Mutating a minibinder against a putative CHY-type zinc-finger protein

The target is a putative CHY-type zinc-finger protein from Corynebacterium renale, possibly one domain of it: MPIIGINTDHAGRCAHWHSDADVVANKCAACQEFFACYLCHNALRNHTFAPMPLDQEAVMCGSCGYRMDYRAYTGRRACPGCGHSFNSGCQNHGNLYFDLGNT

The starting design is a minibinder of 65 residues: QSMLERMRREYAKAPDEELIPLQDDNNRRAAAGEVTQEEKMELYMELLARMIRYYERHGKPLPPQ

Here is the predicted structure of the unmutated complex.
């Protein structure tokens, strides 16, 4: 259950965002690896974070490893698997992490 | 001088509120081949240090842009 990032703890809290609730990791469609955040990805890779198709399990709770797709994740305030809180601010980055299309 | 030195000077002038957009700018230029991965990482770490100091001063991270 590796979560890649800079100064990243066991739950995926990285140097950029490390409040208790910053435990959501996203998979890059190009790398197929989970990153703590897009800034960590863009620093460590030679390409920009590639958004994931909505029907793939590209979201992981770093607290327990529970995986979910966009529909299962969006709007949630806590992990369905373990109940750990999610940072509501993560919702502001949806276009970076998910291929939402033109709609 | 080099693109790295120009970017470093420009980034040093920017207020802390622009640090996330500057990280995005650094990534854009590296993806376009204007700086190497090593140069990108150098600037990334400089900007990150400022973001961490911002967090320390305010007790919370920079808000999303």
């Amino acid at each position: 259950m590796p979560i890649i990032g800079i100064n990243t703890d066991h739950a995926g809290r990285c140097a950029h965002w490390h409040s208790d609730a910053d435990v959501v990791a996203n998979k890059c469609a190009a790398c197929q690896e989970f990153f703590a955040c897009y800034l960590c990805h863009n620093a460590l890779r030679n390409h920009t974070f590639a958004p994931m198709p909505l029907d793939q399990e590209a979201v992981m709770c770093g607290s327990c490893g529970y995986r979910m797709d966009y529909r299962a994740y969006t709007g949630r305030r806590a992990c369905p698997g373990c109940g750990h809180s999610f940072n509501s601010g993560c919702q502001n980055h949806g276009n970076l992490y998910f291929d939402l299309g033109n709609t | 001088q080099s693109m790295l030195e120009r970017m470093r000077r420009e980034y040093a002038k920017a207020p802390d509120e622009e640090l996330i957009p500057l990280q995005d700018d650094n990534n854009r230029r590296a993806a376009a081949g204007e700086v190497t991965q090593e140069e990108k990482m150098e600037l990334y770490m400089e900007l990150l240090a400022r973001m961490i100091r911002y967090y320390e001063r305010h007790g919370k991270p920079l808000p999303p842009q």

The site on the target combines loops and helices. The loops supply Ile6, a run of Ala15, His16, Trp17 and His18, and the stretch from Arg45 to Thr48. The helices supply Tyr38, Leu39, Asn42, Ala43, Leu44, Gly89 and His93. The binder meets this surface with its second and third helices and its C-terminal loop.

All structures and binding changes here come from computation, with nothing measured in the lab. Each mutant is made from and compared with the template, meaning the best design so far, which at first is the starting design.

1. What does K40L/Y44M, in the third helix, do to binding? Predicted affinity is far lower. In the template, binder Lys40 hydrogen-bonds to the backbone of target Asn42 and Arg45 and rests against Ala43. Binder Tyr44 lies against target Ile6, His16 and Ala43 and hydrogen-bonds to His16. Leucine and methionine are poor substitutes for such polar groups, which may explain the loss. The mutant cannot be placed reliably on the target, and the two effects cannot be separated.

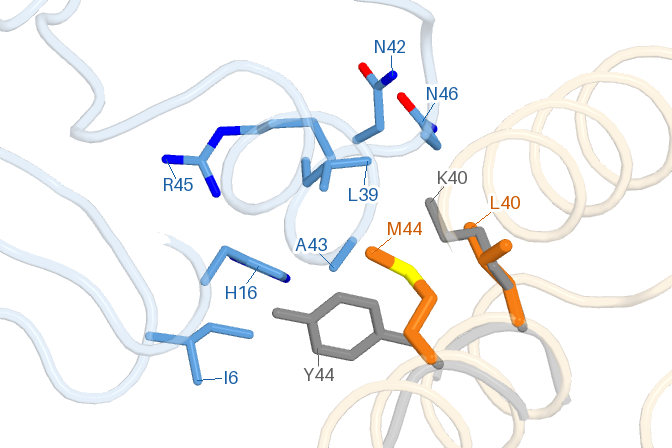
K40L/Y44M is overlaid on the template's pose near target Ile6, His16, Asn42, Ala43 and Arg45, with old side chains gray, new ones orange and target residues blue. The close-ups each come from a single predicted structure, whose polar contacts are dashed; the description keeps to bonds found in a majority of the models.

2. How does I20H/P64K, in the second helix and the terminal loop, fare? The modelled interaction gets much weaker. Binder Ile20 only grazes target Trp17 and Tyr38, and binder Pro64 is just within reach of target Asn92 and His93. Such light contacts do not explain why the mutant has no dependable pose. Losing a hydrophobic side chain or the stiffness of proline could matter, but both are guesses.

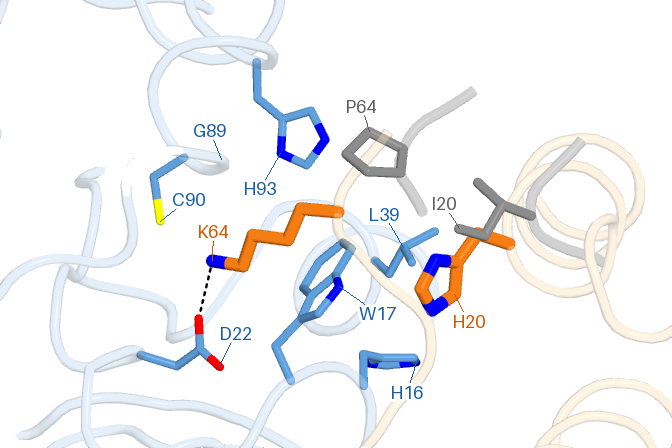
I20H/P64K is shown with target residues including Trp17, Leu39, Gly89 and His93.

3. What happens with phenylalanine at two positions, K40F/P64F? Computed binding goes down sharply, and no clear binding arrangement emerges. Phenylalanine is bulky and lacks the amine with which binder Lys40 reaches the target backbone at Asn42 and Arg45. That is a plausible cause, although the marginally engaged binder Pro64 is replaced too and could contribute.

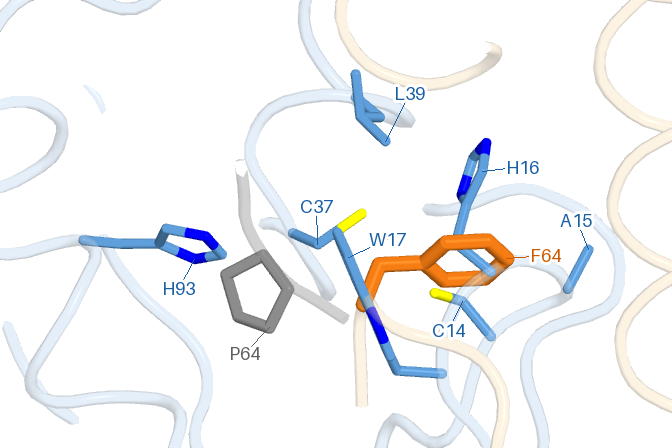
P64F is overlaid on the template's pose, with target Ala15, His16, Trp17 and His93 among the residues drawn.

4. What is the effect of N27D/A31Q in the second helix? It is predicted to strengthen binding, and this mutant becomes the template. Binder Asp27 does what asparagine did, lying against target Asn42 and hydrogen-bonding to Thr48. Binder Ala31 hardly reached target Thr48, whereas the longer glutamine rests on His47. Further along the helix, binder Ile20, Gln23 and Asp24 gain packing against target Trp17, Leu39 and Tyr38, respectively. The whole helix seems to sit more snugly, though neither mutation can take sole credit.

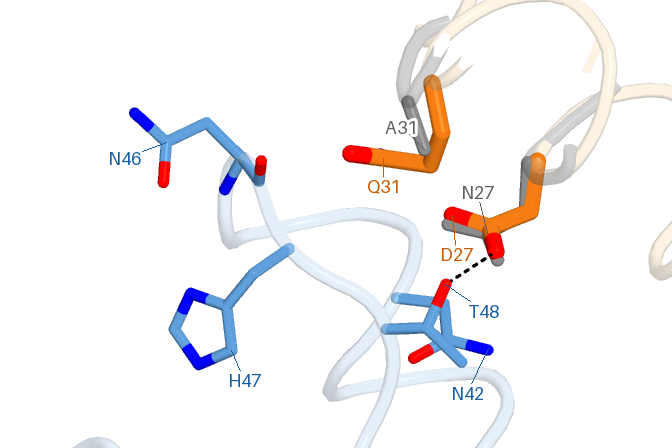
N27D/A31Q is shown beside target Asn42, Asn46, His47 and Thr48.

5. Can methionine stand in for leucine in the third helix, as in L48M? The swap is predicted to be very damaging. Binder Leu48 sits against target Ala15 and His16, while the mutant finds no convincing position on the target. Both side chains are hydrophobic and similar in size, so this spot probably depends on the branched shape of leucine, which a flexible, unbranched chain does not reproduce.

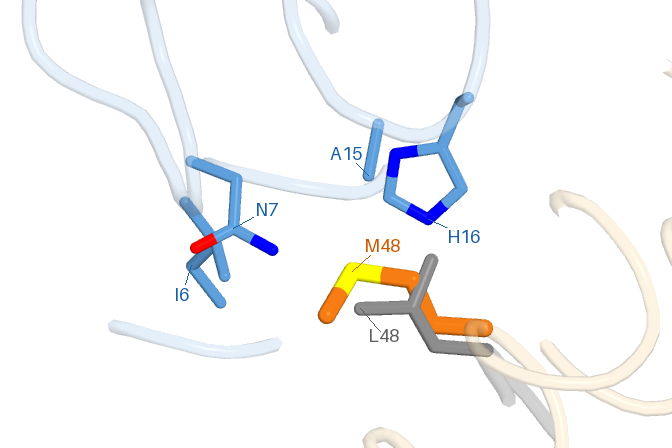
L48M is shown with target Ile6, Asn7, Ala15 and His16.

6. What about the pair of amides in D24N/L48Q? Predicted affinity is much lower, and the placement of the binder becomes uncertain. Binder Asp24 hydrogen-bonds to target Tyr38 and leans against it, and neutral asparagine is generally a weaker acceptor than a carboxylate. Glutamine puts a polar, unbranched chain where binder Leu48 covers target Ala15 and His16. Given the L48M result, that change could be enough, so the cost of D24N remains unknown.

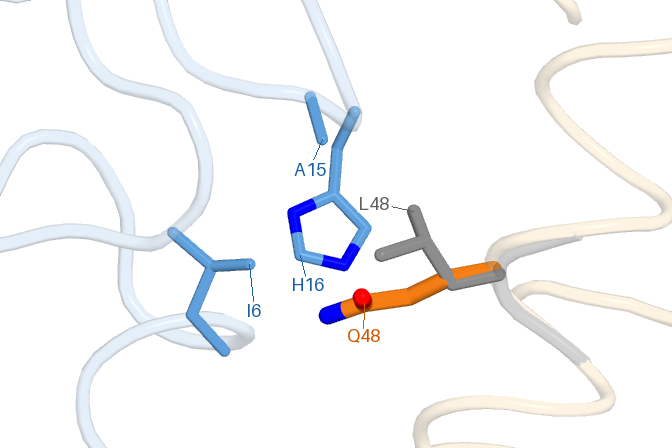
L48Q is overlaid on the template's pose beside target Ile6, Ala15 and His16.

7. How does the aromatic pair K40F/P64W compare with the template? It is predicted to weaken binding greatly. In this template, binder Lys40 hydrogen-bonds to the backbone of target Asn42, Ala43 and Arg45, and binder Pro64 nestles against target Trp17 and Gly89. The mutant gives no trustworthy complex. Phenylalanine cannot make those hydrogen bonds, and tryptophan may be too large for the proline's place. Every Lys40 replacement so far comes with another mutation, so the case for lysine is suggestive only.

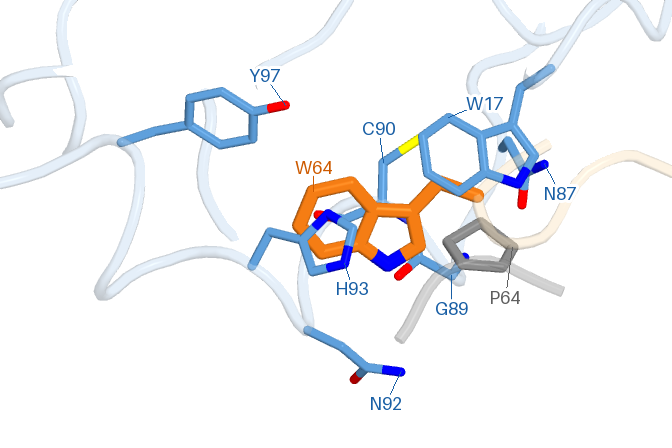
P64W is overlaid on the template's pose near target Trp17, Gly89, Asn92 and His93.

8. What does Y44Q do by itself? Computed binding drops steeply. Binder Tyr44 spans target Ile6, His16 and Ala43 while hydrogen-bonding to His16, and with glutamine the binder has no well-defined pose. Glutamine can form hydrogen bonds, so polarity alone appears insufficient. A flat, rigid ring may be needed, which would also fit the earlier mutant carrying methionine here.

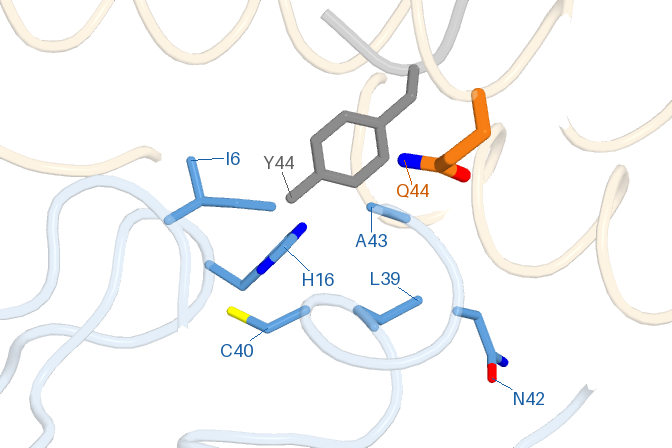
Y44Q is shown with target Ile6, His16, Leu39 and Ala43 among its neighbors.

9. Where does M41K/Q65G, in the third helix and at the C-terminus, leave the design? The modelled interaction is far weaker. Binder Met41 covers target Ala43 and Leu44, but lysine only skims Ala43, probably because its charged tip suits this nonpolar patch poorly. The backbone of binder Gln65 hydrogen-bonds to target His93, which glycine scarcely reaches. Binder Lys40 also loses its bond to the backbone of target Ala43. Either mutation, or both, could be responsible.

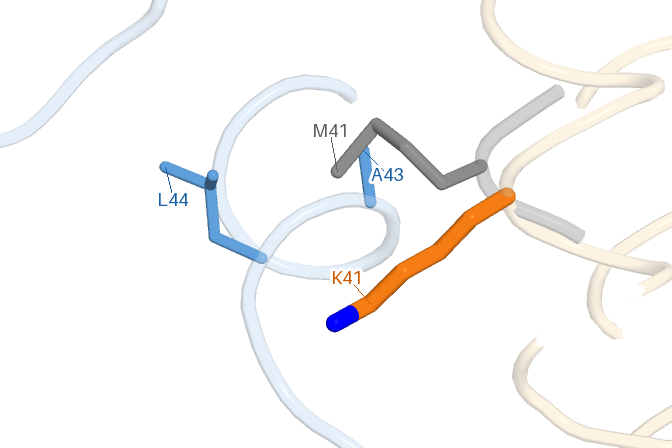
M41K is shown facing target Ala43 and Leu44.

10. What follows from Q37L/Y55T, toward opposite ends of the third helix? Predicted affinity falls a long way. At binder position 37, leucine lies against target Asn46 just as glutamine does. Binder Tyr55 rests on target His18, but the short threonine makes no lasting contact with the target, and binder Asp24 stops packing against target Tyr38. Lost reach at position 55 is the more visible explanation, though Q37L may share the blame.

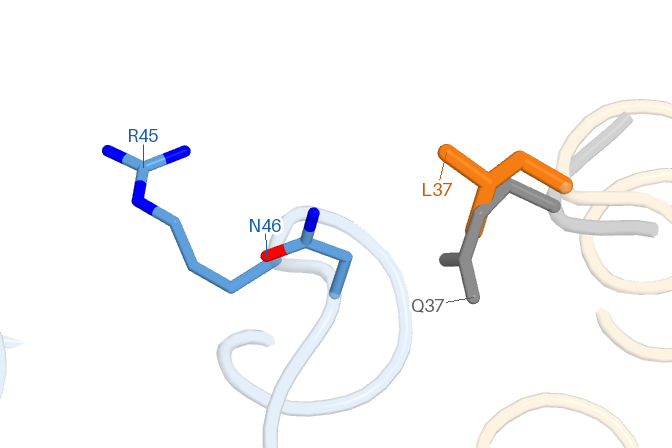
Q37L is shown next to target Arg45 and Asn46.

11. How does the second helix respond to D24Y/D27R? The pair is predicted to be severely damaging, and the resulting pose is unreliable. Binder Asp24 and Asp27 are short side chains that hydrogen-bond to target Tyr38 and Thr48, respectively, with Asp27 also touching Asn42. Tyrosine and arginine are much larger and remove both negative charges. They may simply not fit where the helix runs close to the target.

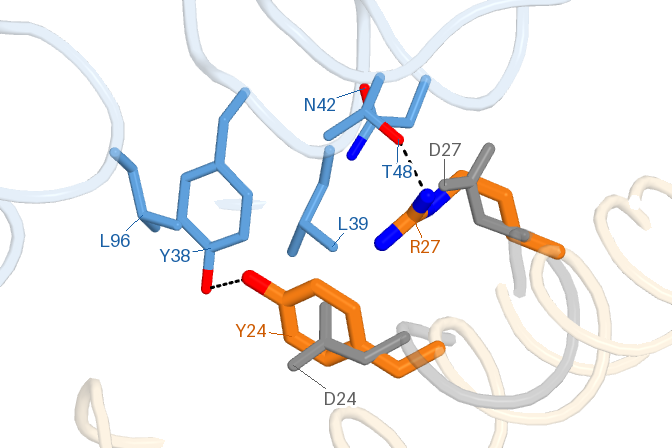
D24Y/D27R is shown with target Tyr38, Leu39, Asn42 and Thr48.

12. What happens when Q31S shortens a side chain in the second helix? Computed binding goes down by a large margin. Binder Gln31 lies against target His47, and the serine mutant does not settle into a credible complex. Serine is probably too short to reach, and it favors helices less than glutamine does. Reach is unlikely to be the whole story, since the starting design has a defined pose with alanine here.

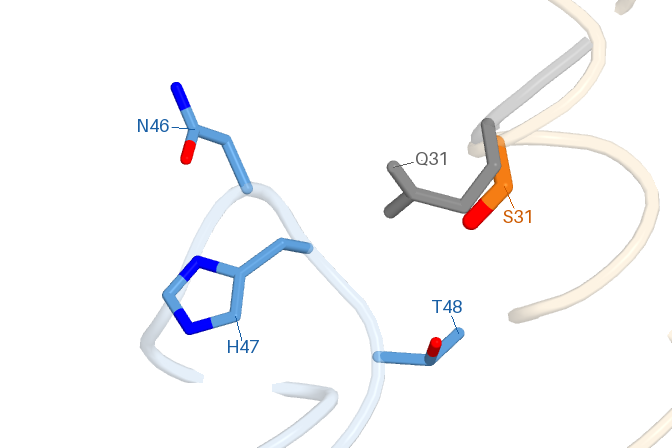
Q31S is shown near target Asn46, His47 and Thr48.

13. What is the result of trimming two side chains with L48V/P64A? Predicted affinity is lower. Binder Val48 only brushes target Ala15 and His16, which leucine covers. Binder Ala64 keeps the proline's contact with target Gly89 but not with Trp17, and binder Leu62 loses its backbone hydrogen bond to Trp17. There are gains elsewhere: binder Gln23 hydrogen-bonds to target His16, and binder Tyr44 and Met45 meet target Leu39 and Ile6, respectively. These apparently do not make up for the losses. Valine may offer the branching that position 48 seems to need, but too little length.

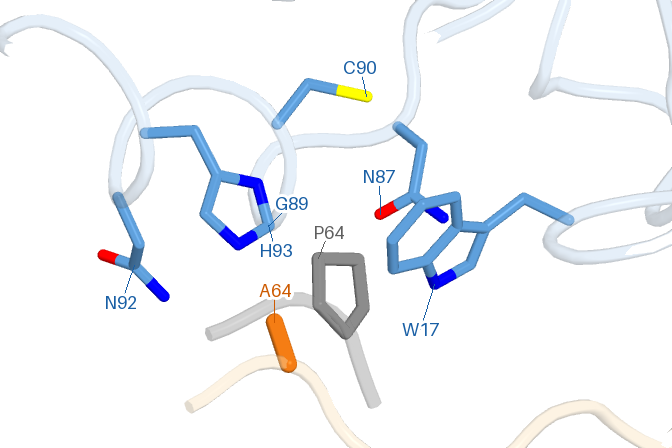
P64A is shown with target Trp17, Gly89, Asn92 and His93.

14. How does I20V/D24Y, in the second helix, turn out? The modelled interaction gets much weaker, with no assured placement of the binder. Binder Ile20 lies against target Trp17 and Leu39, and valine offers one carbon less to do so. Tyrosine again replaces the compact carboxylate with which binder Asp24 holds target Tyr38. D24Y is shared with another mutant that fares very poorly, making it the likelier cause, but it is not tested alone.

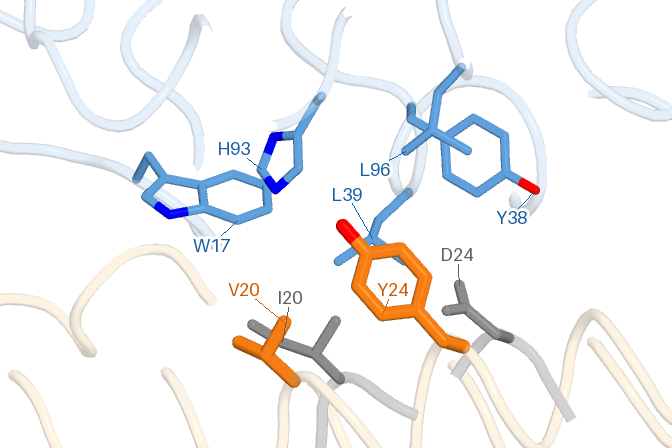
I20V/D24Y is shown with target Trp17, Tyr38, Leu39 and His93.

15. What does Y44H do in the middle of the third helix? It is predicted to strengthen binding greatly, and this mutant is the new template. Like tyrosine, binder His44 hydrogen-bonds to target His16 and packs against His16 and Ala43, but it touches Leu39 in place of Ile6. Binder Asp27 moves its hydrogen bond from target Thr48 to Asn42, and binder Gln31 leaves target His47, so that contact is not essential in this design. Histidine retains the polar ring that methionine and glutamine lack, and its smaller size may let the helix seat better.

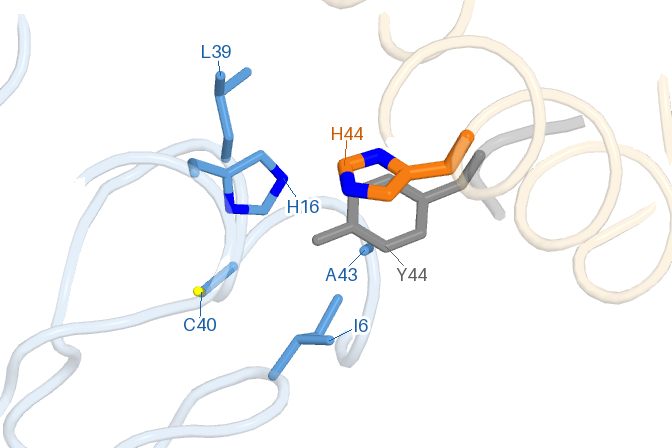
Y44H is shown among target Ile6, His16, Leu39 and Ala43.

16. What comes of D24W/M51Q, with one mutation in each contacting helix? Computed binding goes down heavily. Binder Trp24 still lies against target Tyr38 but lacks the hydrogen bond that aspartate makes. Binder Met51 packs against target His16, whereas glutamine hydrogen-bonds to that residue's backbone. Binder Tyr55 also loses contact with target His18. The new hydrogen bond seems a poor trade for these losses, though the share of each mutation is unknown.

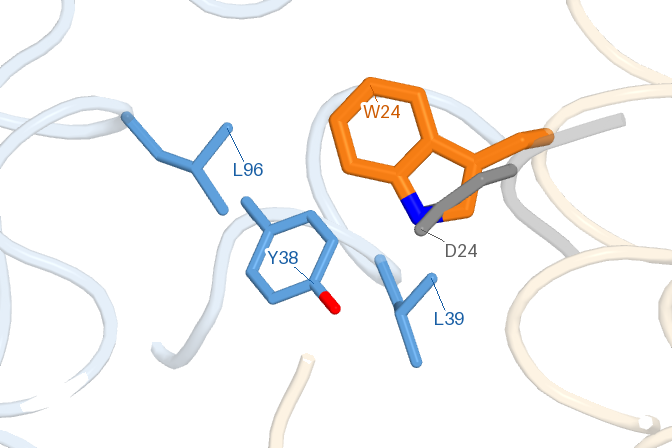
D24W is shown beside target Tyr38, Leu39 and Leu96.

17. How does replacing two isoleucines, I20V/I52K, affect the interface? Predicted affinity is lower. Binder Ile20 rests on target Trp17, while the shorter valine only just reaches Trp17 and Tyr38. Position 52 of the binder stays at the fringe, with isoleucine grazing target Ala15 and lysine grazing Asn7 and Ala15. Thinner packing on Trp17 is the clearest change, although the lysine could also unsettle the binder's own helix packing.

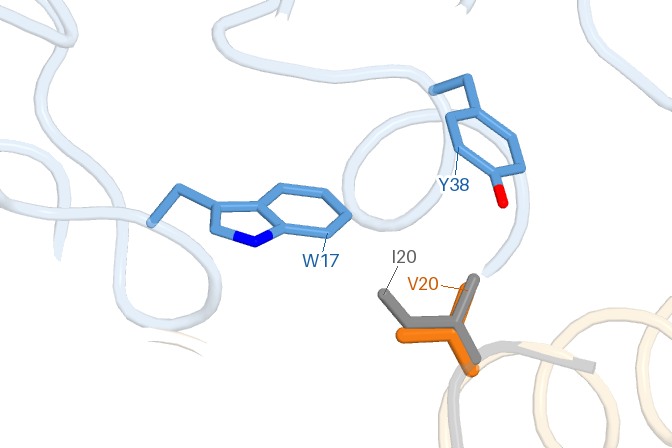
I20V is shown with target Trp17 and Tyr38.

18. What does D27N/Y55E do across the two helices? The pair is predicted to be advantageous, and it is carried forward. Binder position 27 returns to asparagine, which stays against target Asn42 and hydrogen-bonds to Thr48 instead of Asn42. Binder Gln31 regains its contact with target His47. Binder Glu55 replaces tyrosine's packing on target His18 with a hydrogen bond. Glutamate has the reach that threonine lacks, and a carboxylate is a natural partner for histidine, but the gain cannot be assigned to either mutation alone.

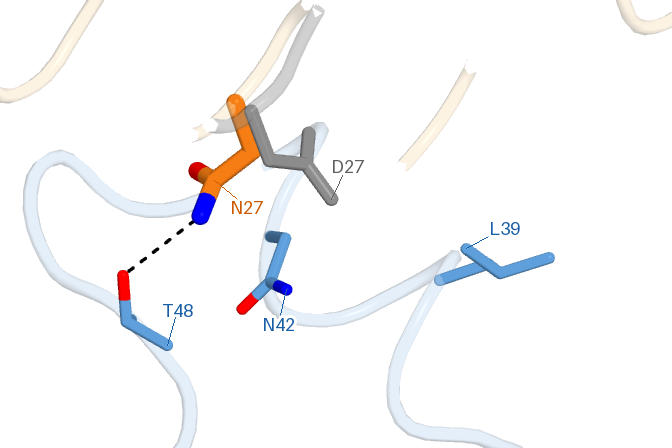
D27N is shown with target Leu39, Asn42 and Thr48.

This last mutant is the best design overall. It differs from the start by A31Q/Y44H/Y55E, has a confidently modelled interface, and its predicted affinity is far higher than the starting design's.

Its sequence is: QSMLERMRREYAKAPDEELIPLQDDNNRRAQAGEVTQEEKMELHMELLARMIRYEERHGKPLPPQ

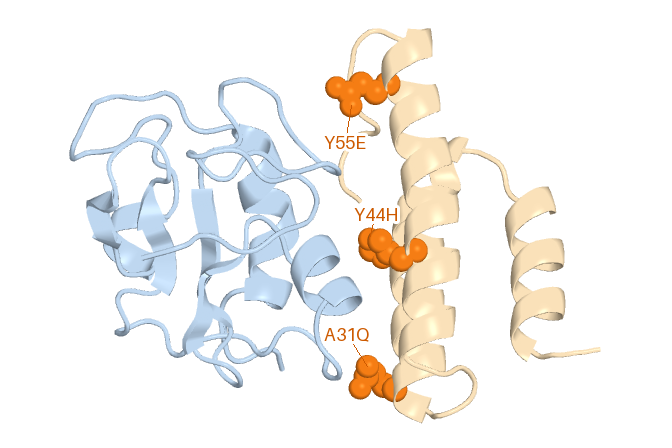
The whole final complex is shown with the target pale blue, the binder pale orange and the side chains that differ from the start as orange spheres.

What does this target want from a binder? At the center, the predictions favor a small polar ring at binder position 44, with histidine engaging target His16, Leu39 and Ala43. They also favor leucine at position 48, against target Ala15 and His16. Single mutations support both choices, as they do glutamine over serine at position 31, near target His47.

The remaining preferences rest on contacts and paired mutations, so they are less certain. On the polar side, the predictions favor binder Lys40 for the target backbone at Asn42, Ala43 and Arg45, and binder Asp24 for target Tyr38. Position 27 suits asparagine or aspartate beside target Asn42 and Thr48, and position 55 suits a side chain long enough to reach target His18, glutamate in the best design. Nonpolar packing comes from binder Met41 on target Ala43 and Leu44, binder Met51 on target His16, and binder Ile20 and Pro61 on target Trp17, which the backbone of binder Leu62 also hydrogen-bonds.

The predictions argue against hydrophobic replacements for binder Lys40, bulky side chains at positions 24 and 27, a charge at 41, flexible chains at 44 and 48, and short side chains at 20, 31, 48 and 55. No mutant that replaces binder Pro64 improves predicted binding, so keeping it is the cautious choice.